Interviewer: The target is cytotoxic T-lymphocyte protein 4 from Colubroidea.

Target sequence: MEVTQPAFMMVKISEAAHFECEIKNLGNAEDLTVTLFKEDNGSIEICASAFTRDGIILGHQKENHRCQVYPGHDWVNVTVLGLQSSDAGLYICQIERISPPPYYPVKGKGTQLFVIVSHREGKFHSELSKLMIVAEKSHDEL

Starting minibinder: SAERRERYIPVAIEIPDLAETDPERAREIFAQVTDPADIVELFELLVEIYNAEPGETAAEALQ

Computed backbone of the complex, before any changes:
Amino acid sequence: MEVTQPAFMMVKISEAAHFECEIKNLGNAEDLTVTLFKEDNGSIEICASAFTRDGIILGHQKENHRCQVYPGHDWVNVTVLGLQSSDAGLYICQIERISPPPYYPVKGKGTQLFVIVSHREGKFHSELSKLMIVAEKSHDEL
Amino acid sequence: SAERRERYIPVAIEIPDLAETDPERAREIFAQVTDPADIVELFELLVEIYNAEPGETAAEALQ
């Protein structure tokens, strides 16, 4: 079982970040967790949820109005709302196989989140998005 | 790191103008940066320039 996530993400201030965590080689796993960590002098838990392989949320989740979890078949979207400049940084998606045994945790390589102010327009904005695509193709081990 | 930042300041200053005048050249320069830590540093600098106050130059935005 492996987890992949986008290497880079740009999000406008006050908007949402959609961390798409793709799960490979799910096997016969039935019950899973997702946890999103921010790396900031240690790992800070941002969001966590339990779900089935069929995308059904399990159990009582802690209320967190900044964070929403949307499980699918072979991926989980973790959405962080209302971004501020201080939210920029490295985010790691962790998937845990809970059942059936054995317990098996995996981490993605991380998403570097950049927060931008939306008051600028022009070709530089559109080209910055294209440069991010180039960086994603060049990067395989962030 | 401060050393990596200093190395990439000249590159980051050049890219916004190239993105306007010769975007293929800007992409070529960026594609030659292959170390993941260097890619992150260059993006951090470009985002700082993009977020700069109106009227600031790229050099002023990076200090």

Designer: All the structures and binding effects here are computed predictions, not measurements.

Interviewer: The first step is Tyr50→Leu, in the binder's third helix. The tyrosine lies against the target's Ile116, Arg120, Phe124 and His125, and hydrogen-bonds with Arg120. Does the replacement leave binding unchanged?

Designer: No, predicted binding goes up sharply, and Leu50 is carried forward. It keeps Ile116, Phe124 and His125 but gives up Arg120, while the binder's Phe30 loses the target's Ala135. A compact hydrophobic side chain probably fits here more comfortably than a large ring.

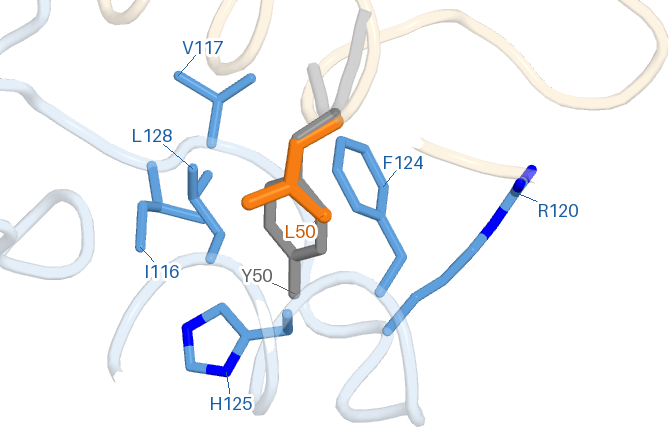
Tyr50→Leu near Ile116, Phe124 and His125, with the old side chain gray, the new one orange and target residues blue. In every panel, a dashed line is a polar contact in that particular model; a bond that most other predictions lack is treated as absent in the text.

Interviewer: On the same helix, Glu44 rests on the target's Phe114. How would you categorise Glu44→Arg?

Designer: Affinity-enhancing in the predictions, so it joins the best design so far. Arginine only grazes the target's Gln112 and Phe114, so new contacts hardly explain the gain. Removing a negative charge beside an aromatic ring may be what helps.

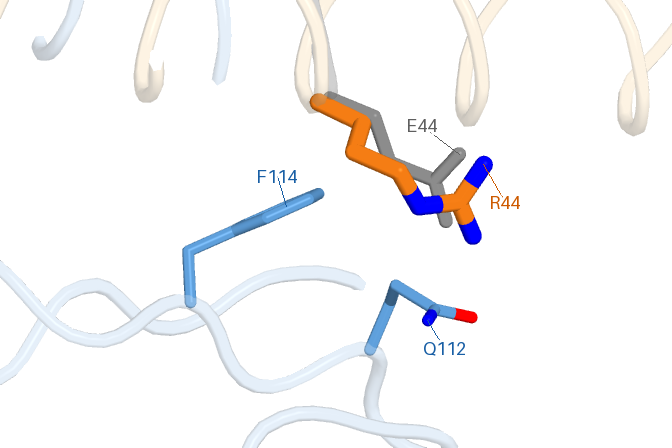
Glu44→Arg beside the target's Gln112 and Phe114.

Interviewer: Ile49, also in helix three, touches the target's Phe124. Is Ile49→Glu worse at binding than the best design so far?

Designer: Yes, it is predicted to be worse, so isoleucine stays. Glutamate still reaches Phe124, but a carboxylate is likely a poorer partner for that nonpolar ring.

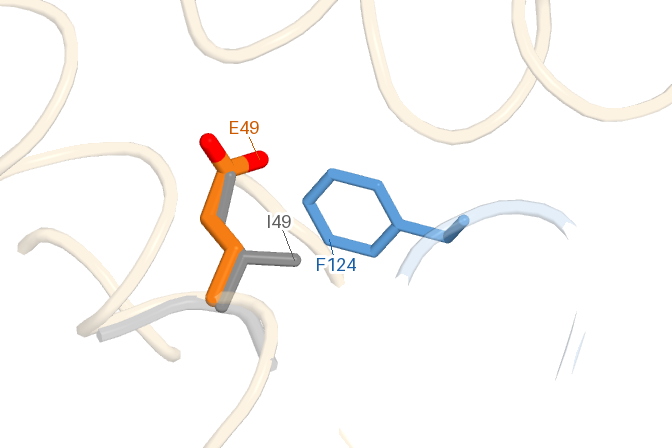
Ile49→Glu beside the target's Phe124.

Interviewer: Nearby, Leu46 sits against the target's Phe124 and Leu128. Does Leu46→Met leave binding unchanged?

Designer: Yes, modelled binding is about the same, and leucine is retained. Methionine meets the same residues, suggesting that either hydrophobic side chain can fill the space.

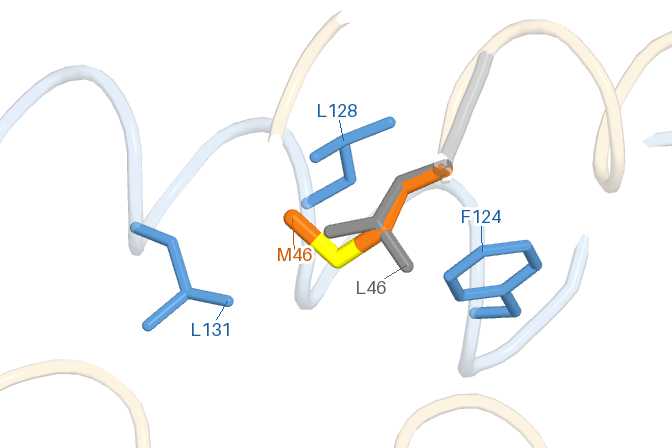
Leu46→Met with the target's Phe124, Leu128 and Leu131.

Interviewer: Asn51, at the end of helix three, hydrogen-bonds to the target's backbone at Val115 and Val117, and leans on Ile116 and Val117. Which category fits Asn51→Lys?

Designer: Strongly affinity-reducing, by prediction, so Asn51 remains. The variant has no reliable modelled pose, leaving its contacts unknown. Lysine presumably cannot reproduce the backbone bonds of a short amide, which both donates and accepts.

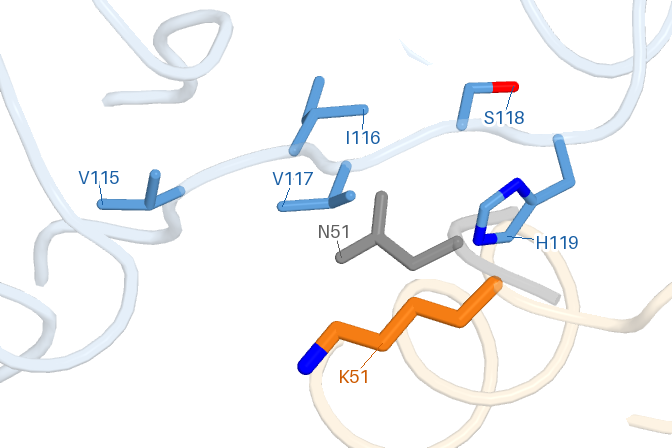
Asn51→Lys near the target's Val115, Ile116 and Val117.

Interviewer: Leu50 currently touches the target's Ile116, Phe124 and His125. Is Leu50→Phe a worse binder?

Designer: Yes, it is predicted to be much worse, and leucine stays. Phenylalanine adds the target's Ser118, Arg120 and Leu128, including a backbone hydrogen bond with Ser118, and the binder's Phe30 regains Ala135. The extra contacts don't explain the loss, but the ring may be too bulky, as with tyrosine.

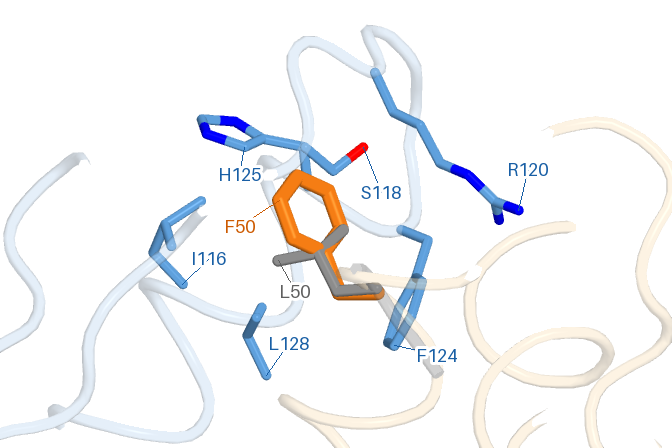
Leu50→Phe among the target's Ile116, Ser118, Arg120, Phe124, His125 and Leu128.

Interviewer: Earlier in that helix, Val40 meets the target's Gln112. Does Val40→Tyr leave binding unchanged?

Designer: No, computed binding goes down, so valine is kept. Tyrosine reaches both Gln112 and Phe114. That offers no clear reason for the drop, though a large ring may sit awkwardly against this strand.

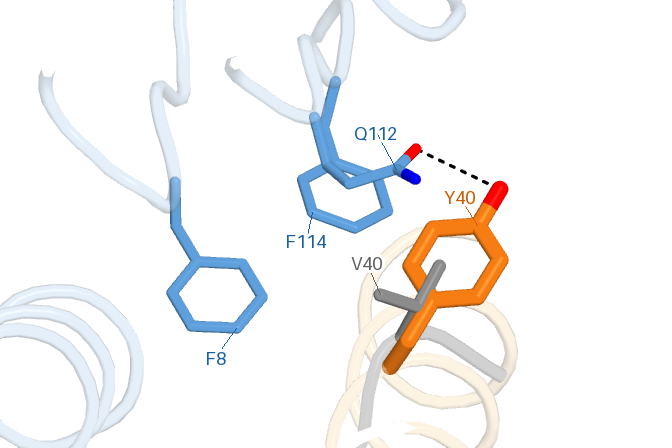
Val40→Tyr near the target's Phe8, Gln112 and Phe114.

Interviewer: How would you categorise Leu50→Arg, again replacing the leucine against the target's Ile116, Phe124 and His125?

Designer: Affinity-reducing, with a large predicted loss, so it is dropped. Arginine keeps those neighbours and hydrogen-bonds to the target's His125 and the backbone of Val117 and Arg120. Those bonds probably cannot repay the cost of burying a long, charged side chain.

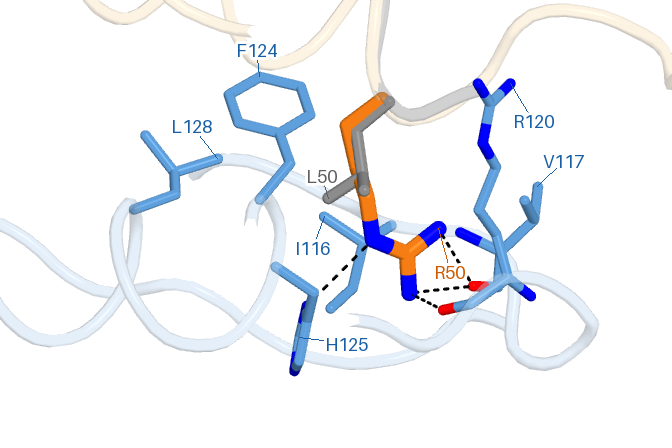
Leu50→Arg among the target's Ile116, Val117, Arg120, Phe124 and His125.

Interviewer: Leu50→Asn puts a small, neutral amide among the same neighbours. Is it worse than the best design so far?

Designer: Yes, far worse in the predictions, and leucine remains. Asparagine hydrogen-bonds to the target's His125 and Val117 backbone and touches Leu128, but abandons Ile116 and Phe124. The binder's Phe43 also loses the target's Phe8. Hydrophobic packing seems to matter more here than polar bonds.

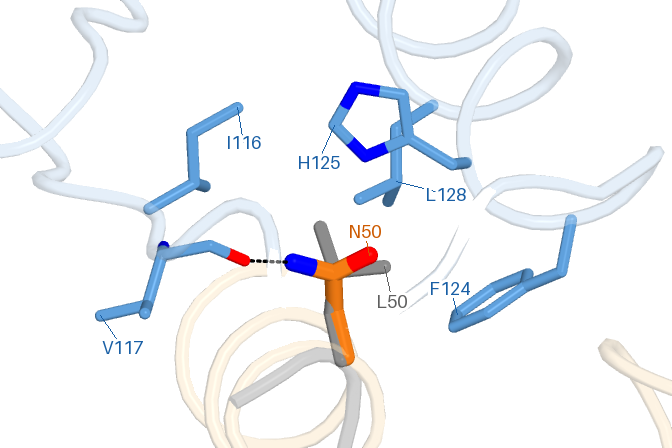
Leu50→Asn among the target's Ile116, Val117, Phe124, His125 and Leu128.

Interviewer: In the binder's second helix, Pro23 just brushes the target's Lys123 and Glu127. Does Pro23→Tyr leave binding unchanged?

Designer: No, binding is expected to go down, so proline stays. Tyrosine lies on the target's Glu127, Lys130 and Leu131, and the binder's Glu20 gains a backbone hydrogen bond with Lys123. However, the binder's Ala19 loses Phe124, and its Arg27 loses a salt bridge with Glu127. The ring may disturb how its neighbours sit.

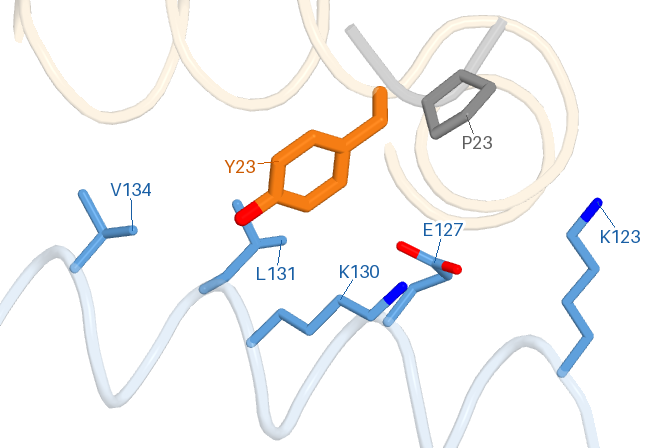
Pro23→Tyr near the target's Lys123, Glu127, Lys130 and Leu131.

Interviewer: Besides forming that salt bridge, Arg27 touches the target's Leu131 and lies near its similarly charged Lys130. Which category fits Arg27→Lys?

Designer: Affinity-neutral, as modelled, and arginine is retained. Lysine only skims Leu131, with neither the bridge nor the close approach to Lys130. Attraction and repulsion may roughly cancel, or both may matter little. Either way, losing the bridge alone seems unlikely to explain the Pro23→Tyr result.

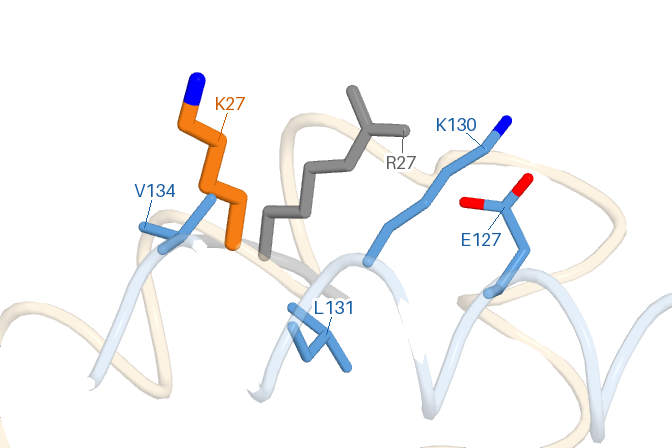
Arg27→Lys near the target's Glu127, Lys130 and Leu131.

Interviewer: Leu50→Ile places an isomer against the target's Ile116, Phe124 and His125. Is that variant worse?

Designer: Yes, predicted binding is weaker, so leucine stays. Isoleucine keeps those contacts and adds the target's Leu128, while the binder's Val47 picks up Ile116. The contacts don't account for the loss, but branching next to the backbone may suit this helix and pocket less well.

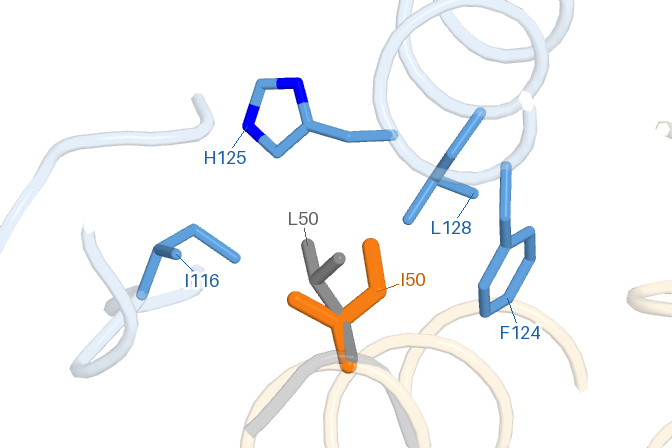
Leu50→Ile among the target's Ile116, Phe124, His125 and Leu128.

Interviewer: In the binder's first helix, Ala19 touches the target's Phe124 and Glu127. Does Ala19→Phe leave binding unchanged?

Designer: No, predicted binding goes up, and Phe19 enters the best design so far. It keeps both contacts and extends to the target's Leu128 and Leu131, probably covering hydrophobic surface that alanine cannot reach. Meanwhile the binder's Arg27 is no longer close to Lys130, and its Leu50 loses His125.

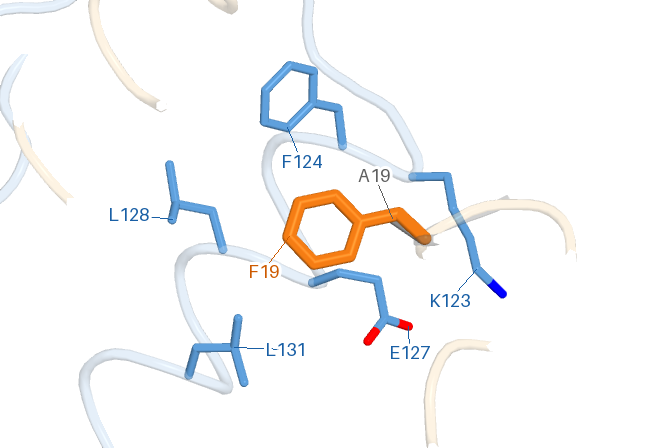
Ala19→Phe against the target's Phe124, Glu127, Leu128 and Leu131.

Interviewer: Phe30, in helix two, rests on the target's Leu131. How would you categorise Phe30→Ile?

Designer: Affinity-neutral by prediction, so phenylalanine is kept. Isoleucine touches Leu131 and Ala135, and the binder's Val33 gains a backbone hydrogen bond with the target's His139. Hydrophobic cover seems sufficient here, with or without a ring.

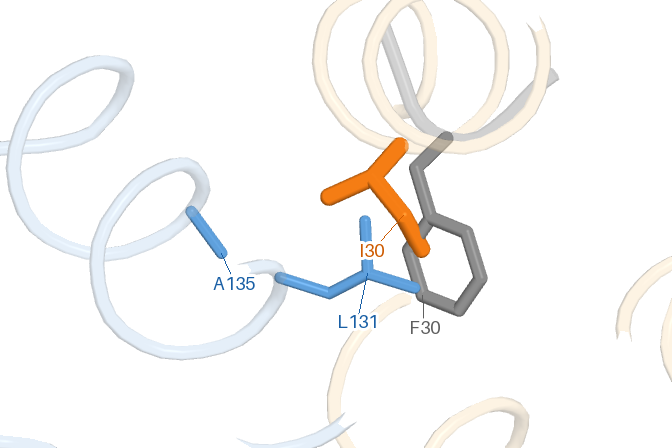
Phe30→Ile beside the target's Leu131 and Ala135.

Interviewer: Ile39, in helix three, makes only light contact with the target's Phe8 and Ala135. Is Ile39→Val worse?

Designer: No, it is predicted to be equivalent, and isoleucine remains. Valine grazes the same residues plus His139. With so little contact, trimming a carbon probably costs little.

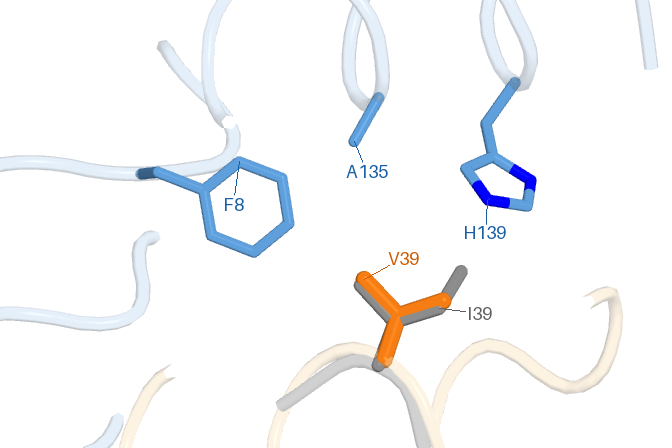
Ile39→Val near the target's Phe8, Ala135 and His139.

Interviewer: Back to Asn51, with its hydrogen bonds to the target's backbone at Val115 and Val117. Does Asn51→Ile leave binding unchanged?

Designer: No, computed binding falls steeply, so asparagine stays. Isoleucine still sits against Ile116 and Val117, but the hydrogen bonds are gone. Together with the lysine result, this suggests the amide's pairing with the backbone is what counts.

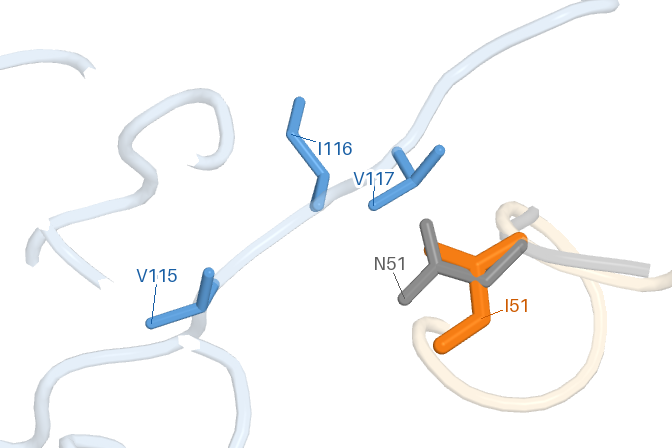
Asn51→Ile beside the target's Val115, Ile116 and Val117.

Interviewer: Glu53, in the loop after helix three, has no consistent contact with the target in the best design so far. Which category fits Glu53→Lys?

Designer: Affinity-neutral in the predictions, and glutamate is retained. Lysine finds no lasting partner either, which is probably why reversing the charge matters so little.

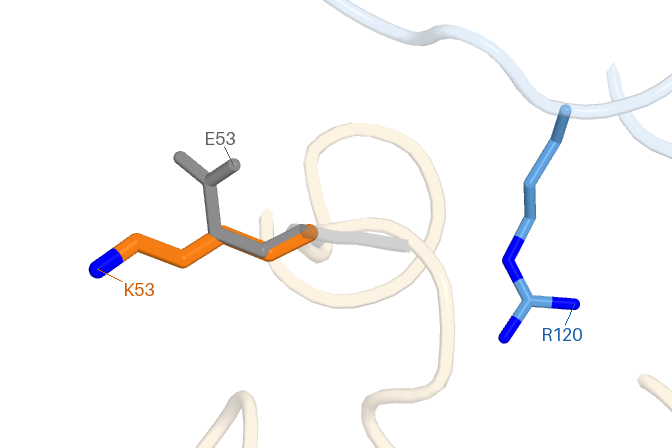
Glu53→Lys with the target's Arg120.

Interviewer: Arg44 lightly touches the target's Gln112 and Phe114. Is Arg44→Gln worse than the best design so far?

Designer: No, its modelled binding is equivalent, so arginine stays. Glutamine merely brushes Phe114. Since a neutral side chain does as well, the earlier gain likely comes from removing glutamate's negative charge rather than adding a positive one.

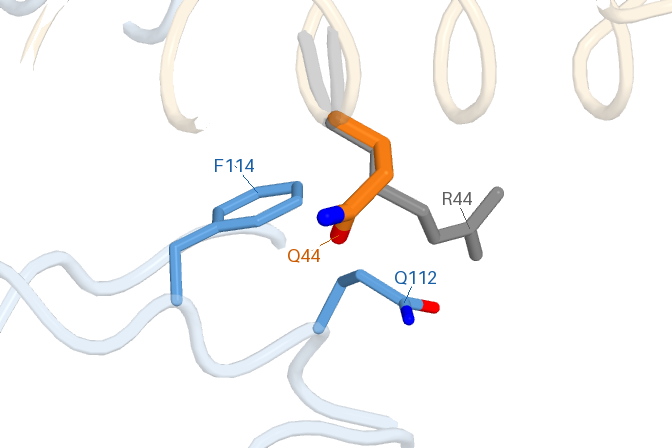
Arg44→Gln beside the target's Gln112 and Phe114.

Interviewer: With Phe19 in place, Leu50 touches the target's Ile116 and Phe124. Does Leu50→Phe leave binding unchanged in this setting?

Designer: No, predicted binding goes down, though less steeply than before, and leucine is kept. The ring adds the target's Ser118, Arg120 and His125, with a backbone hydrogen bond to Arg120. The binder's Ile39 settles onto the target's Phe8, but Phe19 loses Leu128 and Arg27 nears Lys130 again. The extra bulk may shift the binder out of its preferred fit.

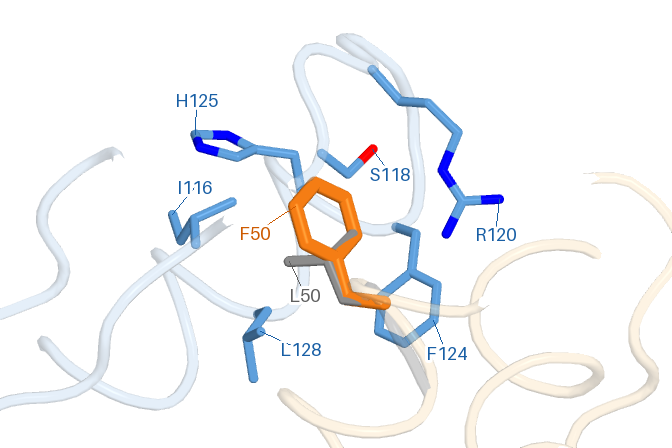
Leu50→Phe among the target's Ile116, Ser118, Arg120, Phe124 and His125.

Interviewer: Which design is best overall?

Designer: The one carrying Ala19→Phe + Glu44→Arg + Tyr50→Leu. It is predicted to bind far better than the starting design, with a confidently modelled interface.

Final sequence: SAERRERYIPVAIEIPDLFETDPERAREIFAQVTDPADIVELFRLLVEILNAEPGETAAEALQ

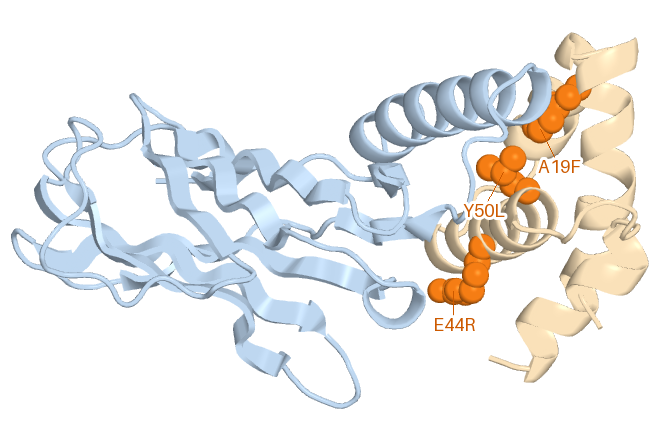
The whole final complex, with the target pale blue, the binder pale orange and the side chains that differ from the start as orange spheres.

Interviewer: What does this target want from a binder?

Designer: The predictions favor well-fitted hydrophobic cover of the target's helix at Phe124, Leu128 and Leu131, and of its strand at Phe114 and Ile116. On the binder, that means phenylalanine at 19, specifically leucine at 50, and nonpolar side chains at 30, 46 and 49. The binder's Phe43 spans the target's helix and strands, though no step tests it. The key polar anchor appears to be the binder's Asn51, bonded to the target's backbone at Val115 and Val117.

Binder positions 27, 39 and 53 tolerate the replacements tried, and 44 takes arginine or glutamine. The predictions favor avoiding glutamate at 44 and 49, tyrosine at 23 and 40, lysine or isoleucine at 51, and aromatic, polar or beta-branched side chains at 50, even when they add contacts.